The surface this binder covers is a patchwork of loops and short strands, studded with aromatic rings and stretches of exposed backbone. It belongs to a chitin-binding type-4 domain-containing protein from Pieris, and the design facing it is a helical minibinder of 91 residues.

The target: MLWQLAVAALVVSVCGHARVWSPPGRATAWRLGFKTPPDYDDTGLNCGGFARQHNKNKGRCGICGDAYDLPSPRPHELGGKFGPGTIVANFTSKQIINVAIEITAFHQGYWYLNLCPDAESQECFDRYPLELKNGGFYFFPHRDGNYTVQYRLPKISCDHCVLQWRYVAGNNWGHCSDGTEGMGCGTQETFGSCSDIRITPVEQKKFKFSRKSFGMFTVKRHHYN

The starting binder, our first parent: MSEEVYEELKKALKEGEMSAEDVIEALQRRFSRLLERGPTDEEMIKIFNQFYLIMRVLKRIGDKEALKELEKEFEKAQKEYGELMEERRKQ

Structure prediction before any mutation:
């Protein structure tokens, strides 16, 4: 009895590992004062858990971190319970943006970001990976806590883009593709988040020749002619 | 295999058979050689997993100074990889 309860308590205390604070994910935005549905499990978007992701869903995850087998729109997708489409940030095309991520329980691994300027889908996200300001696509954390990591937005504008964050943990043992075995190889616990953002075009330099300027040159030519 | 390496490394460092400085230096050399030949994403993930393995050992044995040094080397390694990837994109 007491041992079984202690084991259950330990399992509960390990729940929830990471969330995106900025631009805030659909699960986290309400904490920052956005008028979005509250989600009290905003660090636990883990594809429904390791067993559900890998045993039931064959490694697949919902595009925003929901269990893959849930009906569309899934809870954190547009039109789902937590996906009203509230824009939480406005950026400029090609901007270097600060992405703030909190790891509440560090499990090694790496994360990356994708952008979708169209109807959200994993195919769309796969077309637009974001590069770190300092180069490369993967960021490797090494501790619990808060991170601010800089990413380069592509030359894209949108009234509504979705920013996908994926964190692949590295604390499970598995088979590596080179035939070896190791920690961080094979199937891993995965976390996801989607943020609703707007990206405005870089202000284009208007051609400064006005009708007056052309008229002045033309008047001079005709006048003096 | 990875758990066997973890236990062997932990024992060697805890008993003083290897110094943490030497282990960190060996990892730095492996990283540098990997960068010279142009690593794949999987190779980079694997080398950072080796950083994590050594960090886990140092944390377990309580070598706070070595852990702090390895964390600095980790951050430097990530920066160097990013610089390489940036240069390759520009070429």
């Amino acid at each position: 009895m007491l041992w079984q309860l202690a084991v259950a308590a330990l399992v509960v205390s390990v729940c929830g590992h990471a969330r995106v604070w900025s631009p805030p994910g659909r699960a986290t935005a309400w904490r920052l004062g956005f008028k979005t549905p509250p989600d009290y499990d905003d660090t636990g978007l883990n594809c429904g858990g390791f067993a559900r992701q890998h045993n039931k869903n064959k490694g697949r995850c919902g595009i925003c971190g929901d269990a893959y087998d849930l009906p569309s729109p899934r809870p954190h997708e547009l039109g789902g319970k937590f996906g009203p489409g509230t824009i939480v940030a406005n950026f400029t095309s090609k901007q270097i943006i600060n992405v703030a991520i909190e790891i509440t329980a560090f499990h090694q691994g790496y994360w990356y970001l994708n952008l979708c300027p169209d109807a959200e889908s994993q195919e769309c996200f796969d077309r637009y990976p974001l590069e770190l300001k300092n180069g490369g696509f993967y960021f490797f954390p090494h501790r619990d806590g808060n991170y601010t990591v800089q990413y380069r937005l592509p030359k894209i504008s949108c009234d509504h883009c979705v920013l996908q964050w994926r964190y692949v943990a590295g604390n499970n043992w598995g088979h590596c593709s080179d035939g070896t075995e190791g920690m961080g190889c094979g199937t891993q616990e995965t976390f996801g988040s989607c943020s609703d953002i707007r990206i405005t075009p870089v202000e284009q330099k208007k051609f400064k020749f006005s009708r007056k300027s052309f008229g002045m040159f033309t008047v001079k030519r005709h006048h003096y002619n | 295999m990875s758990e066997e390496v973890y236990e062997e490394l932990k024992k060697a460092l805890k008993e003083g058979e290897m110094s943490a400085e030497d282990v960190i230096e060996a990892l730095q050399r492996r990283f540098s050689r990997l960068l010279e030949r142009g690593p794949t994403d999987e190779e980079m993930i694997k080398i950072f997993n080796q950083f994590y393995l050594i960090m886990r050992v140092l944390k377990r044995i309580g070598d706070k100074e070595a852990l702090k040094e390895l964390e600095k080397e980790f951050e430097k390694a990530q920066k160097e990889y990013g610089e390489l990837m940036e240069e390759r994109r520009k070429q």

Every structure and binding effect here is computed, not measured.

Bearing the F74I mutation, the binder is predicted to hold the target more strongly. Phe74, in its fourth helix, rests on the target's Phe140, Pro141 and His142, while isoleucine touches only His142. Nearby, the binder's Gln78 gains a hydrogen bond to the backbone of target Tyr138, so the smaller side chain may let the helix settle better. This mutant becomes the parent.

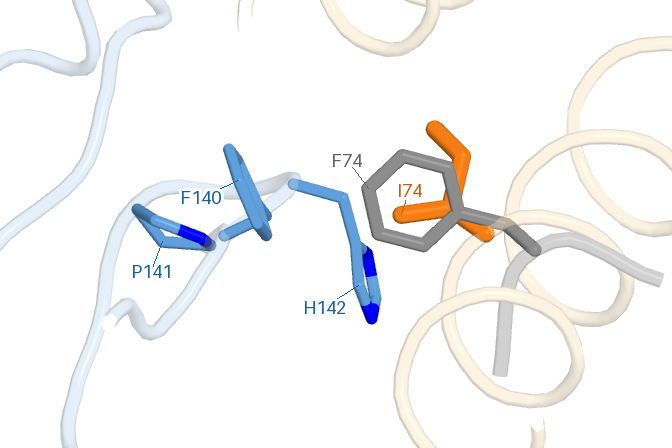
F74I beside target Phe140, Pro141 and His142, with the old side chain in gray, the new one in orange and target residues in blue. Throughout, dashed lines are the polar contacts of just the one model drawn; the discussion ignores those that don't recur across predictions.

The model says F48W with E83R greatly weakens the interface, so the parent stays. In the third helix, either ring at position 48 packs against the target's Phe140, and either side chain at 83 only grazes its Asn134. Tryptophan may be too bulky, but the contacts offer little explanation.

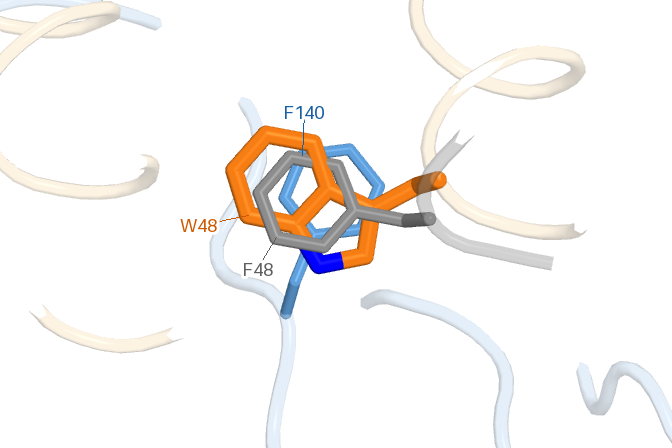
F48W beside target Phe140.

After E42R, K46E, M55N and E75D, the binder is expected to bind far more loosely, and all four are discarded. Its Lys46 had a salt bridge to the target's Asp178 and a hydrogen bond to Thr180. Glutamate trades these for contacts around target Ser177 and puts a negative charge near an acid, a plausible cost. Arg42 also loses a hydrogen bond to Ser177, and Asn55 draws away from target His142, though Asp75 still bonds to it.

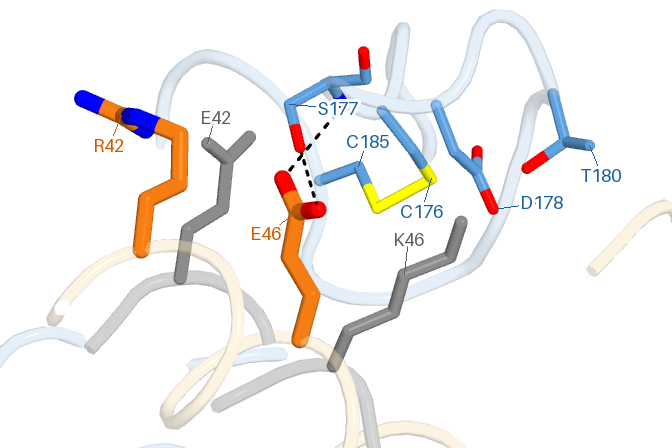
K46E and E42R near target Ser177, Asp178 and Thr180.

The Q78W mutant is classed as sharply reducing predicted affinity and is dropped. The binder's Gln78 hydrogen-bonds to the backbone of target Tyr138 and Phe140 while lying against Phe139. A bulky indole probably cannot stand in for that slim amide, though the model finds no reliable placement for this mutant.

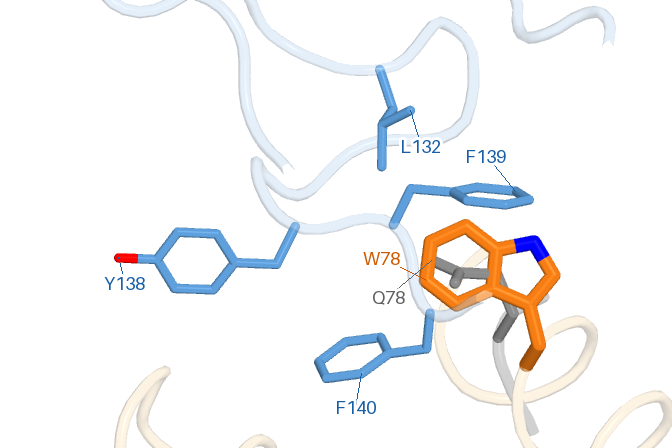
Q78W among target Leu132, Tyr138, Phe139 and Phe140.

Bearing R60K, the binder has about the same predicted strength. Neither side chain makes lasting contact with the target from this spot in the third helix, and the charge is conserved. The parent keeps its arginine.

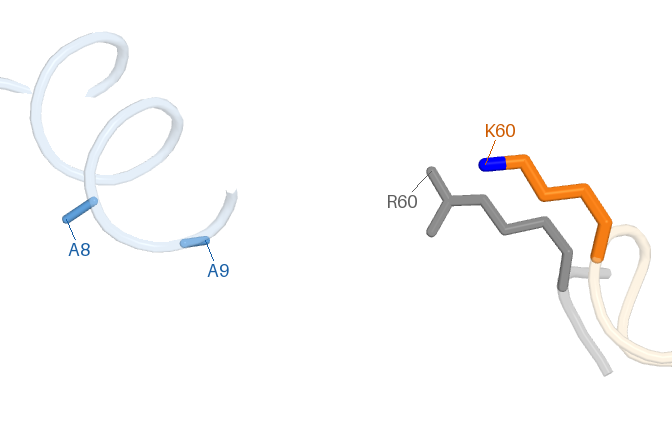
R60K with target Ala8 and Ala9.

In the model, N49D, R60E, I74V and G82A together weaken the interface badly and are rejected. The binder's Asn49 hydrogen-bonds to the backbone of target Met183, and aspartate, which lacks the amide donor, loses that bond. Glu60 stays clear of the target, Val74 still touches its His142, and Ala82 meets its Asn134. The whole binder also shifts, making blame hard to assign.

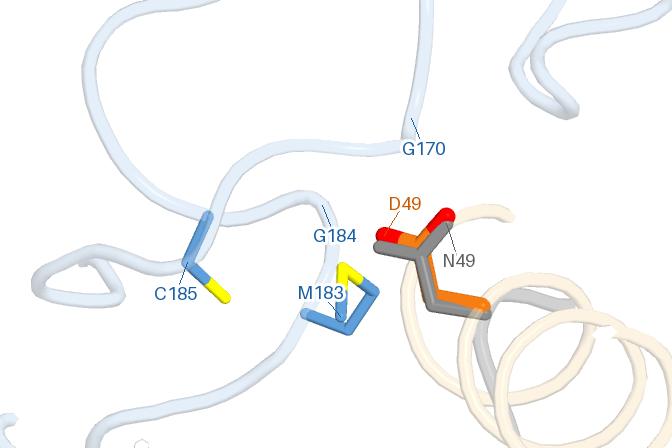
N49D near target Met183, Gly184 and Cys185.

After E3K and E71R, the binder is predicted to bind more tightly, and this mutant becomes the parent. In the first helix, Glu3 had no stable partner, whereas lysine lies against the target's Trp173, a natural pairing of a long cationic chain and an aromatic ring. Arg71 keeps the old packing on target His142 and adds a hydrogen bond to its backbone. Either mutation could be responsible.

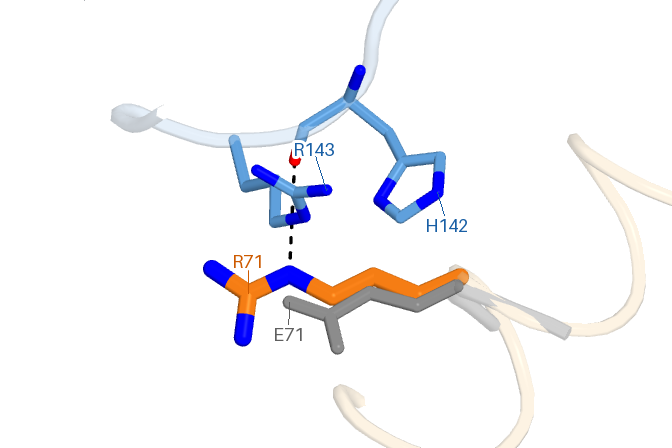
E71R beside target His142 and Arg143.

The K11R mutant comes out neutral for predicted affinity and is not kept. This first-helix position has no persistent target contact with either basic side chain.

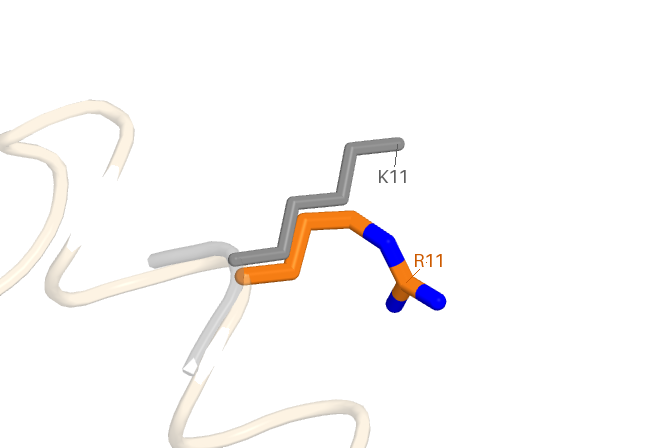
K11R, with no target residue close enough to draw.

Carrying M55Q and G82N, the binder is expected to bind much less strongly, so the parent stands. Its Met55 packs against the target's Phe106 and His142, which the more polar glutamine hardly reaches. Asn82 adds packing on target Asn134, where glycine barely made contact. Losing the methionine's greasy contact may be the larger effect.

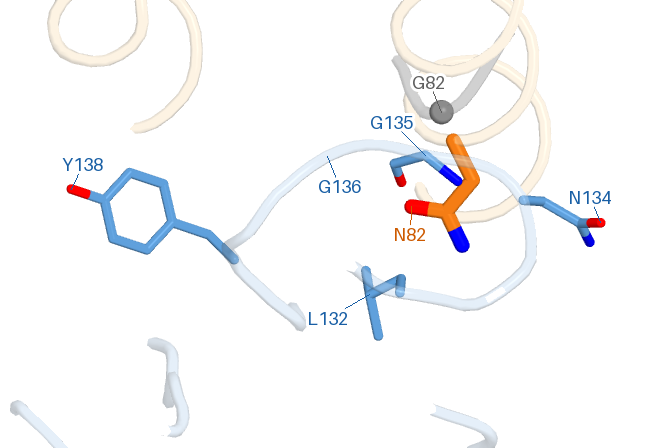
G82N beside target Asn134, Gly135 and Gly136.

The model says L53A, G82N, E86A and R89K strengthen the interface, making this the new parent. Asn82 again meets the target's Asn134 and now hydrogen-bonds to the backbone of Gly135. Ala86 gives up a salt bridge to target Arg152, while Lys89 keeps the bridge to Glu131 without sitting near Arg152's like charge, as Arg89 did.

Ala53 leaves target Trp173 but stays on Met183, which gains packing from the binder's Tyr6 and a backbone hydrogen bond from its Met1. Trimming the leucine may make room for them, though no single mutation can claim the gain. Asn82's presence here also points toward M55Q as the previous mutant's problem.

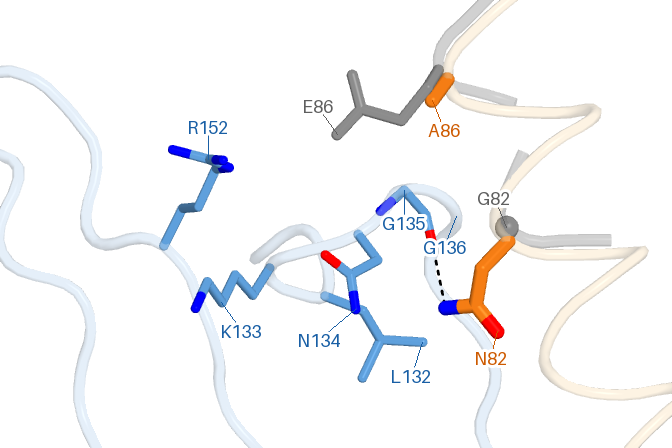
G82N and E86A near target Asn134, Gly135 and Arg152.

After E83R and A86Q, the binder is predicted to bind about as before, and neither is adopted. Gln86 rests more fully on the target's Asn134 and Gly135 than alanine does, to no evident benefit, and position 83 still only brushes Asn134. With E83R tolerated here, F48W looks the likelier cause of their earlier joint loss.

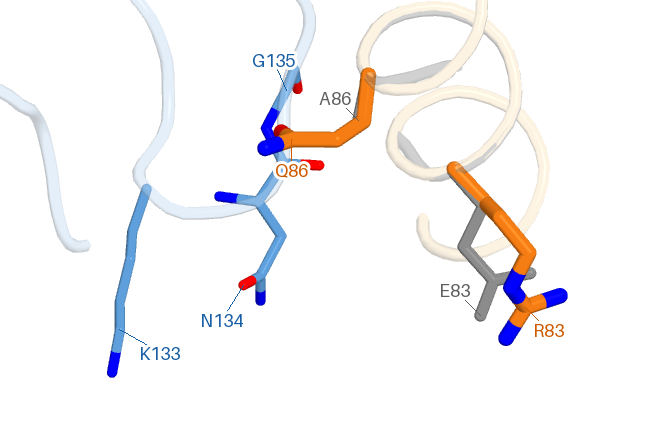
A86Q and E83R near target Lys133, Asn134 and Gly135.

The mutant combining K3E, Y6G, I45V and Q78M falls far below the parent in predicted affinity and is set aside. Glu3 leaves the target's Trp173 for Thr180 and Glu181, and Gly6 forfeits the tyrosine's packing on Trp173 and Met183. Val45 still sits on target Tyr110 and Phe140. Met78 touches target Phe139 and Phe140 but cannot make glutamine's hydrogen bonds, which fits the idea that this position needs a polar tip.

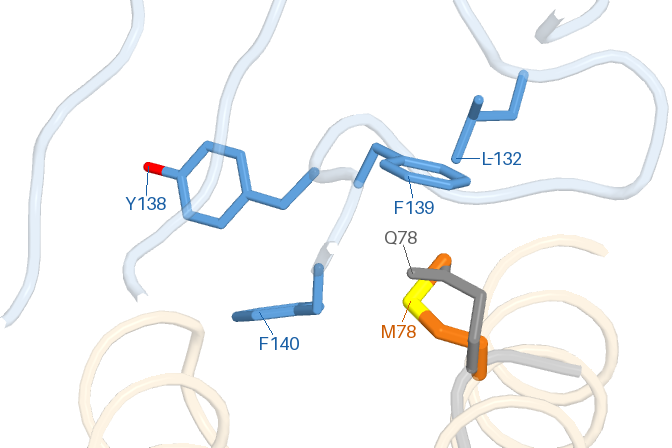
Q78M among target Tyr138, Phe139 and Phe140.

With K3M and A86H, the binder is predicted to bind less strongly, and the parent is retained. Met3 abandons the target's Trp173 and scarcely reaches Glu181, while the binder's Met1 and Tyr6 lose their hold on target Met183. His86, like alanine, only skims the target, so the loosened N-terminus seems the better explanation.

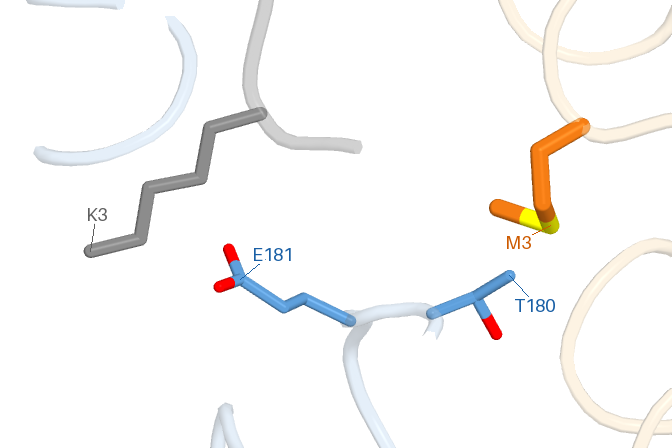
K3M near target Thr180 and Glu181, with the old binder laid onto the new pose.

The model says R71E leaves the interface about as strong, so arginine stays. Glutamate loses the hydrogen bond to the backbone of target His142 but still packs against that residue. The bond appears dispensable, suggesting that E3K drove the gain when E3K and E71R arrived together.

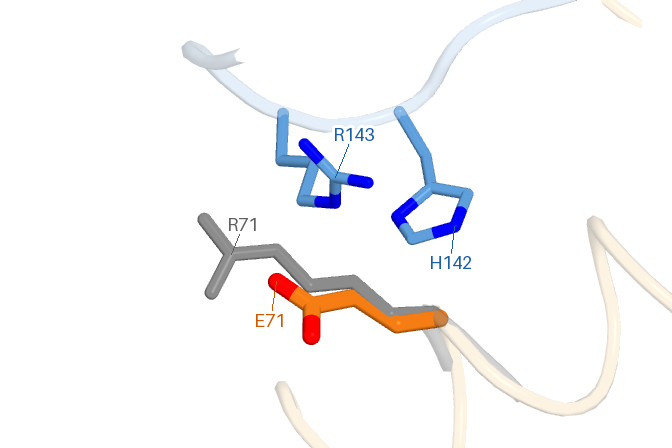
R71E beside target His142 and Arg143.

After K3E and Y52L, the binder is expected to bind far more loosely, and both are discarded. Its Tyr52 nestles among the target's Phe106, Gln108, Gly109 and Pro141, hydrogen-bonding to the backbone of the last two. Leucine keeps some packing but has no hydroxyl for those bonds. Glu3 again leaves target Trp173, and the binder's Met1 and Tyr6 contacts go too, so both mutations may contribute.

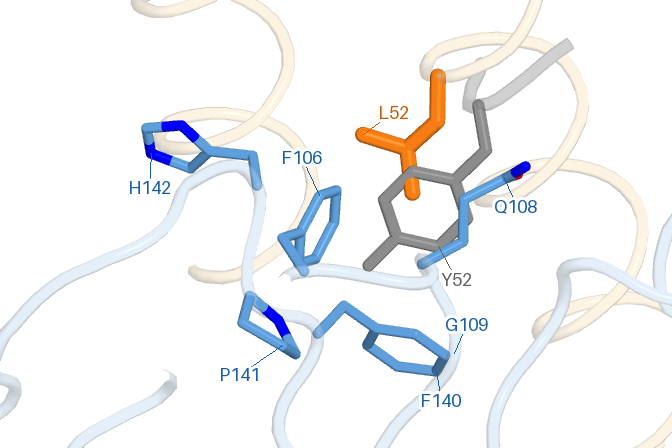
Y52L among target Phe106, Gln108, Gly109 and Pro141.

The best design overall carries E3K, L53A, E71R, F74I, G82N, E86A and R89K. It is predicted to bind far better than the start, with a confidently modelled interface.

Its sequence: MSKEVYEELKKALKEGEMSAEDVIEALQRRFSRLLERGPTDEEMIKIFNQFYAIMRVLKRIGDKEALKELRKEIEKAQKEYNELMAERKKQ

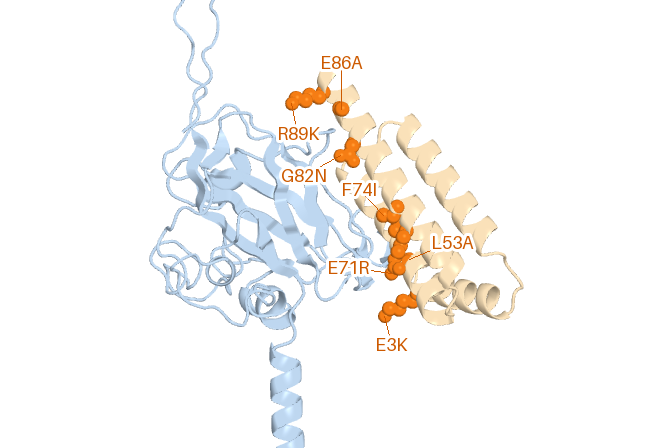
The final complex, with the target in pale blue, the binder in pale orange and side chains that differ from the start as orange spheres.

The predictions favor a binder that pairs snug packing with hydrogen bonds to this target's exposed backbone. Gln78 bonds along the target's Tyr138 to Phe140 stretch, Tyr52 reaches Gly109 and Pro141, and Asn82 meets Gly135. Hydrophobic Ile45 and Phe48 cover target Phe140, and Met55 and Ile74 sit against His142, with isoleucine preferred to phenylalanine at 74. Around target Trp173 and Met183, the favored arrangement is Lys3 and Tyr6 with a small residue at 53. Lysines at 46 and 89 complement the target's Asp178 and Glu131, while positions 11, 60, 71 and 83 tolerate the swaps that could be judged.

The clearest thing to avoid is tryptophan at 78. On the less direct evidence of combined mutants, the predictions also disfavor tryptophan at 48, acids at 46 or 49, polar replacements for Met55, and removing Lys3 or the hydrogen-bonding groups at 52 and 78.